# Shaping a nanobody against a DUF1840 protein

The target is a DUF1840 domain-containing protein from Gammaproteobacteria. Its binding site consists mainly of strands and adjoining loops, with both charged and hydrophobic side chains.

Target sequence: MVTFKTNSHRNIDMFTGDAHAMLKLMGLSTTVPSALRAEDVPAALERLQQAIENIQTPPQTMEPDEAEEEGDEADKPIALKTRAEPLIGLLATAARANEHVIWE

Starting nanobody: QVQLVESGGGLVQPGGSLRLSCAASGFTISRYFMYWVRQAPGKGPEWLSHMEPFTGSAKYTDSVKGRFTISRDNAKNTLYLQMNSLKPDDTAVYYCVAESFTQRGVEYWGQGTQVTVSS

Folding the sequences together gives this model.
């Protein structure tokens, strides 16, 4: 579990795998804990939004060990765009407020 | 209570070296953006260097890059500035600054330590 934090927004919790994917899409290292300076937040947000919009993939398929007959609920991946929306909200708030972001 | 105390300033000849220390209490410096800032008489503050929380990644302004090195010792909760190849233009009061990420624009400043570079 990775928690993203800034002053003017609620904390955003993610599973570690999702957090690493988001960090890579922003062009950042996957090192945790880490931080992003306020002046760098707008560019990171733009990179994330562009990466999400440019992904021309089908809805996420099941992970190899998640192919349970009944189970969309327990381990099924959610579309990457949907999982990014809470973090995009935090980054947008931080960008507008000229705030740093940390995750740990 | 948050406190930053700088030390290590003094009189040094051009070309000399000094190491400044900033002892922090009341917070963990590895979790804050830490800065060195100087102010020469009659000039505005110059933000020389910073160190990012956690990773300790460092950046420098062009006027000191290659001559000054920011570092920290997390066990001692202390920030350092190693200053080499000092010039008269480096004469200033040097401040350690800690920036909170939980409050926009909230900065904690030390009292400053005087550095004088003169032959």

All structures and binding outcomes here come from computer prediction, not measurement. Numbering runs sequentially along each chain, without an antibody scheme. Each step modifies the running best, initially the starting nanobody.

## CDR2 and the target's A35 and R37

Binder E52 only grazes target A35 and R37. Does E52→H increase binding, decrease it or leave it unchanged? Predicted binding decreases, and the starting design stays. The variant has no reliable placement on the target. A rigid ring may fit poorly here, or the acid may help by lying near the arginine.

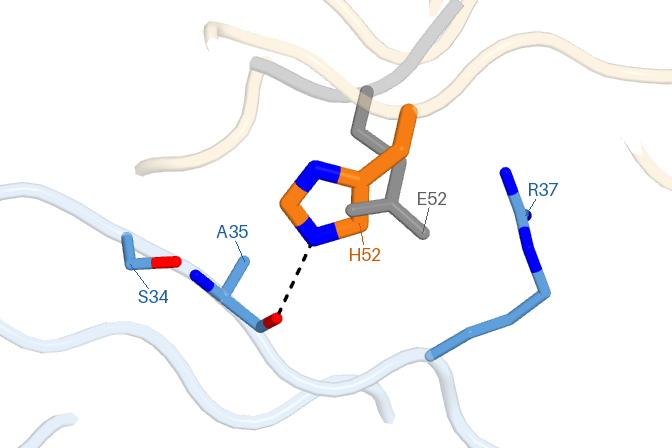
E52→H beside target S34, A35 and R37, with the old side chain gray, the new one orange and the target blue. Dashes in these pictures mark polar contacts in a single prediction; the discussion ignores those that don't recur across predictions.

Binder K59 lies near the similarly charged target R37, while binder E99 hydrogen-bonds to and rests against target H100. Should we expect K59→N with E99→D to keep, gain or lose binding? It is likely to lose binding and is set aside. No dependable pose emerges. Removing a repulsion ought to help, so the shorter aspartate may fail to reach H100, but the substitutions are not separated.

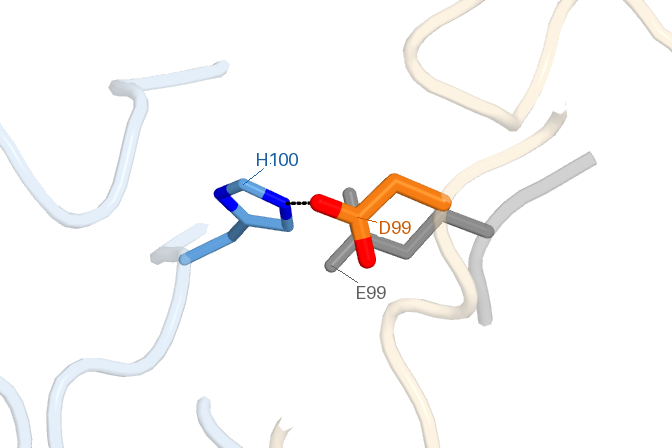
E99→D with target H100.

E52→W and E99→S replace the binder's light touch on target A35 and R37 and its hydrogen bond to target H100. Does this variant hold on as well as before? No, it is predicted to hold less well, leaving the starting design in place. Its position is uncertain. Tryptophan may crowd the site, serine may be too short, or both.

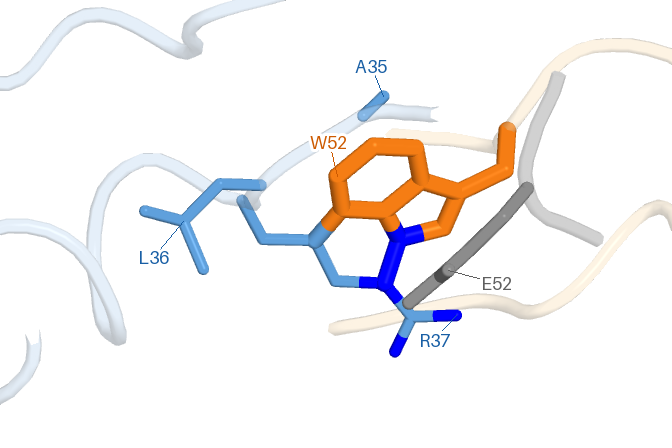
E52→W near target A35, L36 and R37.

## CDR3 and the target's strands and loops

Binder F101 lies against target I102, and binder T102 brushes target N7. Do F101→W and T102→A weaken the interaction? No, the modelled interaction tightens, and this becomes the running best. W101 covers target K5 and T6 as well as I102, while A102 still only skims N7. Elsewhere, binder R104 gains a hydrogen bond to target H100, and binder F33 loses contact with target A35. The broader ring plausibly helps, though neither substitution is tested alone.

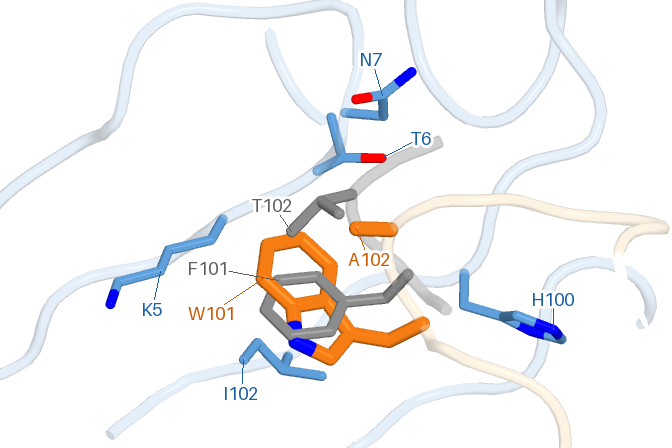
F101→W and T102→A with target K5, T6, N7, H100 and I102.

Binder E52 still makes little contact with target A35 and R37. Binder R104 touches target A38, forms a salt bridge with target E39, and hydrogen-bonds to target H100 and the backbone of target N98. Which way do E52→Q and R104→P move binding? Predicted binding increases, and both are carried forward. Q52 hydrogen-bonds to the backbone of A35, P104 settles against target N7 and E99, and binder F33 regains A35. Proline may stiffen the loop enough to offset the lost polar contacts, or glutamine may supply the gain.

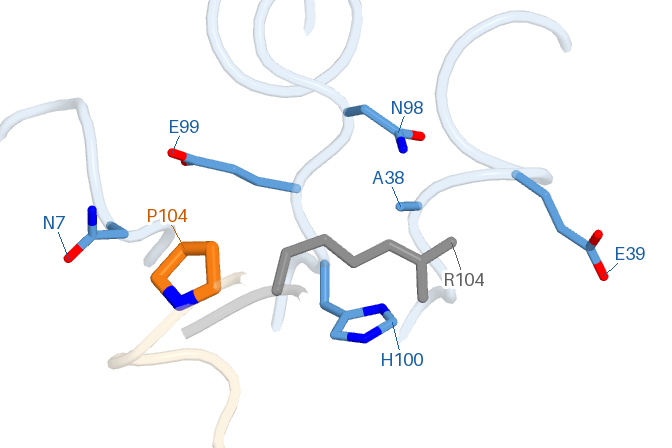
R104→P among target N7, A38, E39, N98, E99 and H100.

Binder E99 retains its hydrogen bond and close contact with target H100. Is E99→R expected to keep, gain or lose binding? It is likely to lose a great deal, and glutamate stays. The model finds no convincing complex. Arginine is longer, reverses the charge and cannot accept a hydrogen bond through its side chain, so it probably suits this histidine poorly.

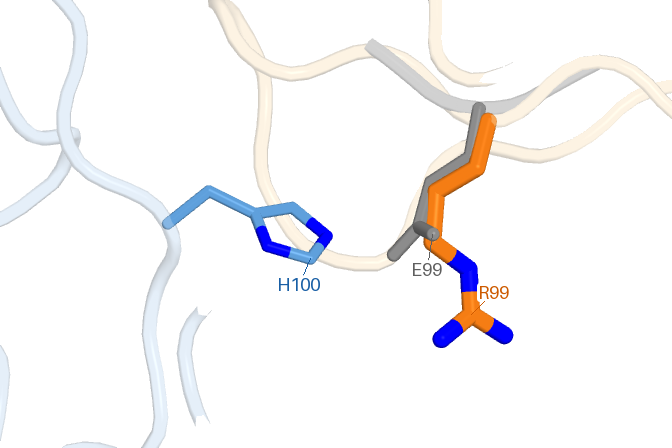
E99→R beside target H100, with the variant overlaid on the earlier design's pose.

## CDR1 and CDR3 around the target's H100 and E104

Binder R31 forms a salt bridge with target E104, and binder Y35 lightly touches target R37 and H100. With R31→H and Y35→L, does the nanobody hold on as well? No, its predicted grip is far poorer, and the pair is dropped. The docking is unreliable. Histidine is shorter and mostly neutral, so it probably cannot sustain the bridge, and leucine's share is unknown.

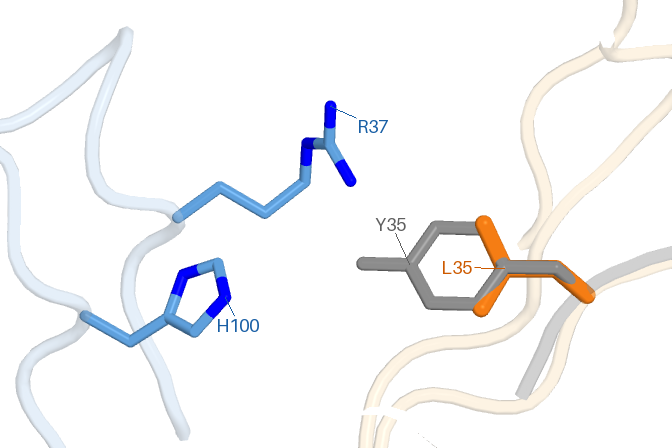
Y35→L near target R37 and H100, with the variant superimposed on the earlier design's pose.

R31→N and Y35→W alter the same binder positions, with their bridge to target E104 and faint contact with target R37 and H100. Do they weaken the interaction? Yes, greatly in the prediction, so neither is kept. Again the pose is doubtful. Asparagine offers the glutamate no charge, and tryptophan may add unwelcome bulk.

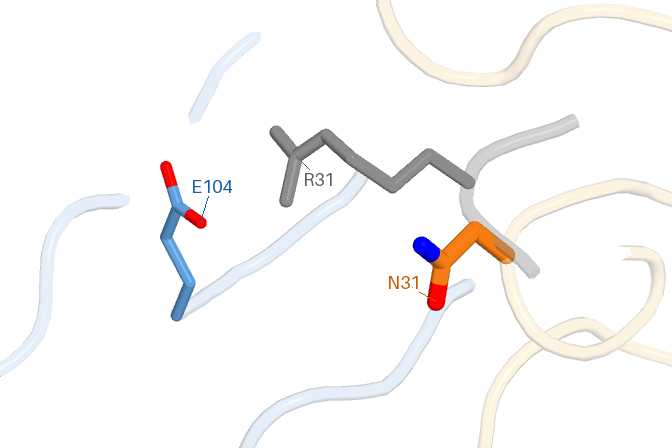
R31→N with target E104.

Binder W101 covers target K5, T6 and I102, and binder P104 meets target N7 and E99. Do W101→F and P104→R, which restore the starting residues, raise binding, lower it or leave it alone? Predicted binding falls sharply, so the running best stands. F101 keeps K5 and I102 but loses T6. R104 touches target A38, N98 and H100, bridges to target E39 and bonds to N98's backbone, while the backbone of binder A102 bonds to N7. These added polar contacts do not explain the decline, which may reflect a smaller ring or a looser loop.

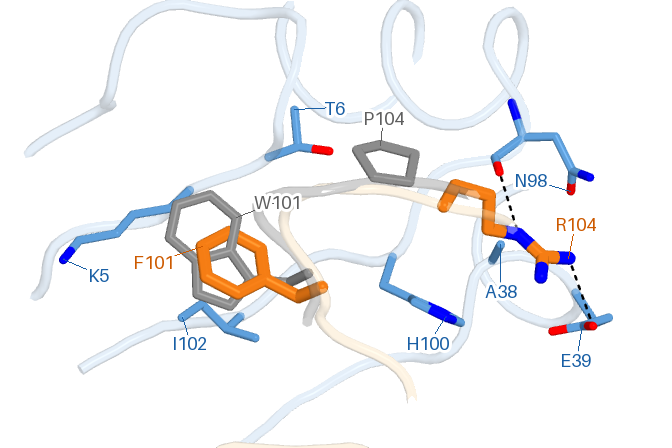
W101→F and P104→R with target K5, T6, A38, E39, N98, H100 and I102.

## Contacts across the CDRs

Binder Q52 hydrogen-bonds to the backbone of target A35. Should Q52→I keep, gain or lose binding? It is likely to gain binding, and it becomes the running best. Isoleucine gives up the hydrogen bond and nestles against target A35 and R37. A branched hydrocarbon probably complements the alanine and the arginine's stem without the awkward shape of a ring.

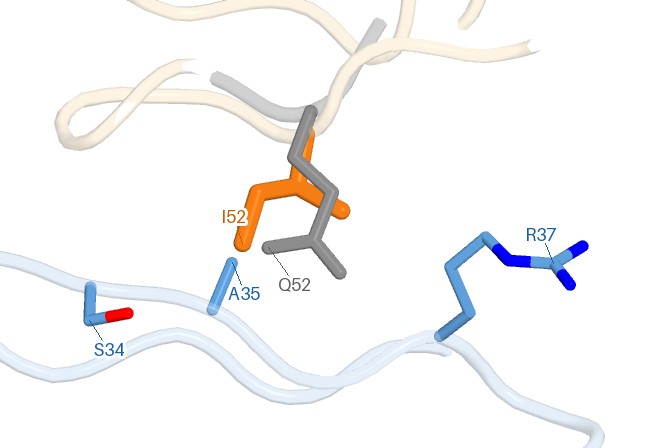
Q52→I beside target S34, A35 and R37.

R31→Y and W101→F change the binder residues that pair with target E104 and cover target K5, T6 and I102. Is the hold as good as before? No, the computed hold is much weaker, and both are discarded. No trustworthy arrangement appears. The missing positive charge and the smaller ring could each contribute.

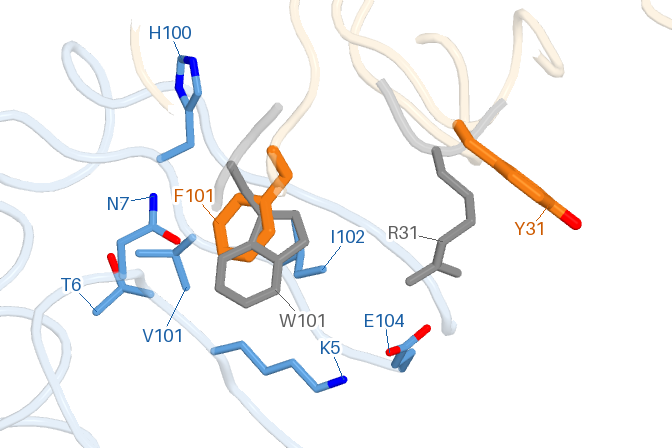
W101→F and R31→Y with target K5, T6, N7, H100, V101, I102 and E104.

Binder H50 leans on and hydrogen-bonds to target R37, as binder E99 does with target H100. Do H50→W and E99→H weaken the interaction? Yes, the predicted weakening is large, and the running best is unchanged. The variant cannot be placed with confidence. Tryptophan cannot accept a hydrogen bond from arginine as histidine can, and position 99 loses its acid, so either could be responsible.

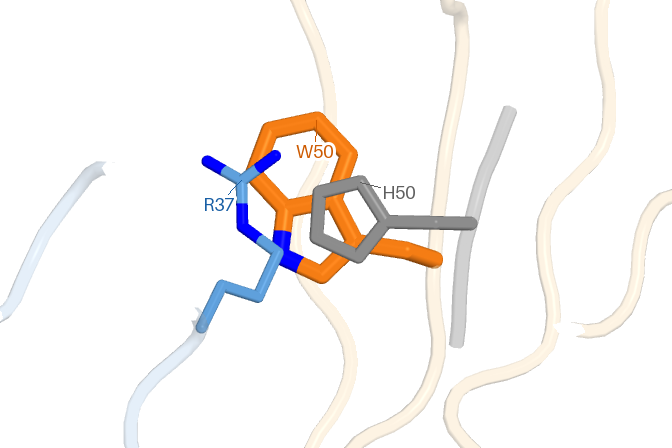
H50→W beside target R37.

Binder P53 contacts target A35, and binder F54 lies across target P33, S34 and I102. Is binding higher, lower or the same with P53→R and F54→D? It is predicted to be far lower, so neither goes forward. The complex is poorly defined. Charged groups are probably costly to bury against this largely nonpolar patch, and losing proline may reshape the loop.

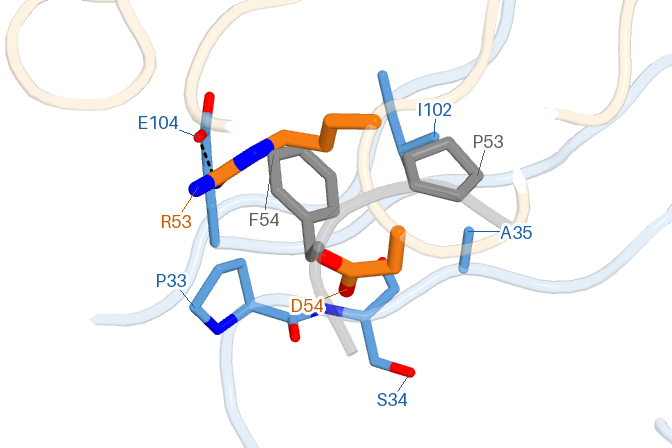
F54→D and P53→R with target P33, S34, A35, I102 and E104.

Binder R31 still bridges to target E104. Would you expect R31→S alone to keep, gain or lose binding? It is likely to lose heavily, and arginine remains. Serine makes no lasting contact with the target. This isolated substitution points to the value of a long, positive side chain, consistent with the histidine, asparagine and tyrosine variants.

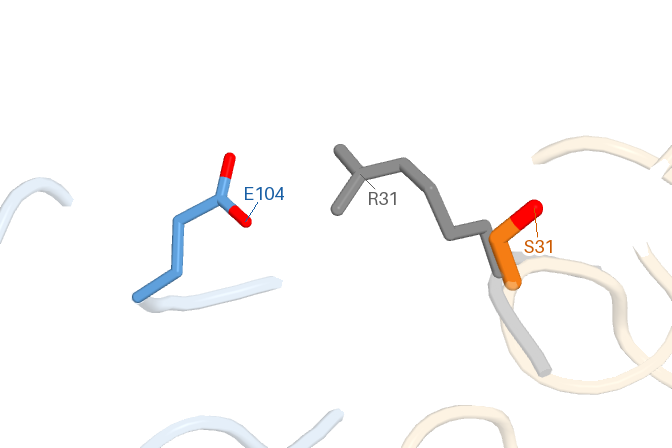
R31→S with target E104.

Binder F54 covers target P33, S34 and I102, while binder T55 rests on target T31 and S34. Does the nanobody hold on as well after F54→N and T55→D? No, it is modelled to hold far less well, and the pair is rejected. Its orientation is unresolved. Both substitutions trade nonpolar surface for groups that favor water, which may undo this patch.

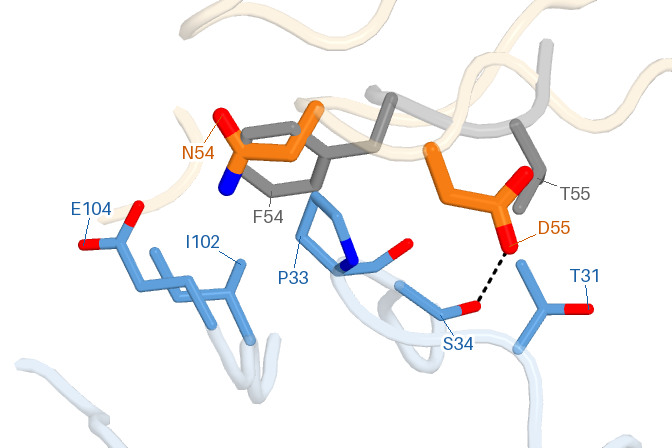
F54→N and T55→D near target T31, P33, S34, I102 and E104.

Binder F33 sits against target A35, L36, R37 and H100, and binder P53 also touches A35. Do F33→Y and P53→A weaken the interaction? Yes, the prediction is much weaker, so the running best holds. No credible binding geometry results. The added hydroxyl may lack room, or alanine may loosen CDR2.

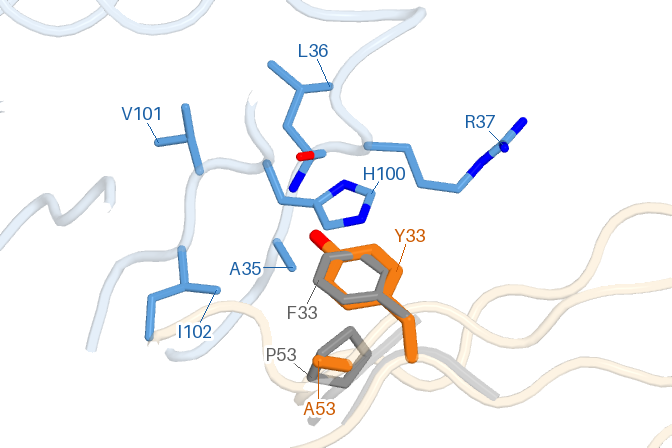
F33→Y and P53→A with target A35, L36, R37, H100, V101 and I102, with the variant overlaid on the earlier design's pose.

## The whole interface

The best design carries E52→I, F101→W, T102→A and R104→P. It is predicted to bind far better than the starting nanobody, with a confidently modelled interface.

Final sequence: QVQLVESGGGLVQPGGSLRLSCAASGFTISRYFMYWVRQAPGKGPEWLSHMIPFTGSAKYTDSVKGRFTISRDNAKNTLYLQMNSLKPDDTAVYYCVAESWAQPGVEYWGQGTQVTVSS

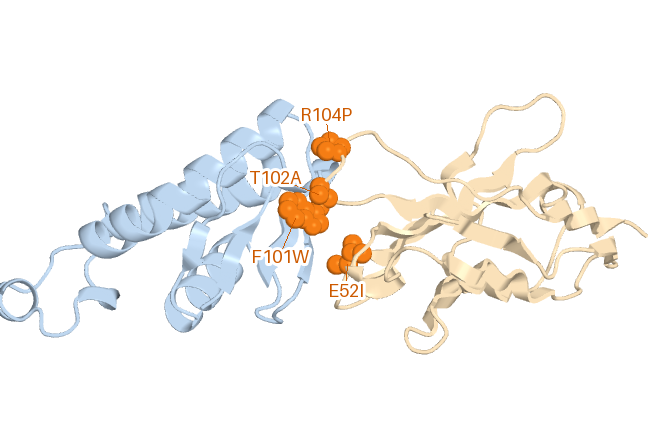
The final complex, with the target pale blue, the binder pale orange and side chains that differ from the start as orange spheres.

The predictions favor a long positive side chain at binder position 31 for target E104, glutamate at binder 99 for target H100, and a branched hydrophobic residue at binder 52 for target A35 and R37. Single substitutions support these preferences.

Paired substitutions give less certain support to the rest. They favor a broad aromatic at binder 101 over target K5, T6 and I102, and proline at binder 104 beside target N7 and E99. They also favor keeping binder H50 as a hydrogen-bond partner for target R37, and binder F33, P53, F54 and T55 as a close-fitting cover around target S34 and A35.

On the binder, the predictions argue against neutralizing position 31, replacing the glutamate at 99, putting aromatic rings at 52, or introducing charged or strongly polar groups at 53 to 55.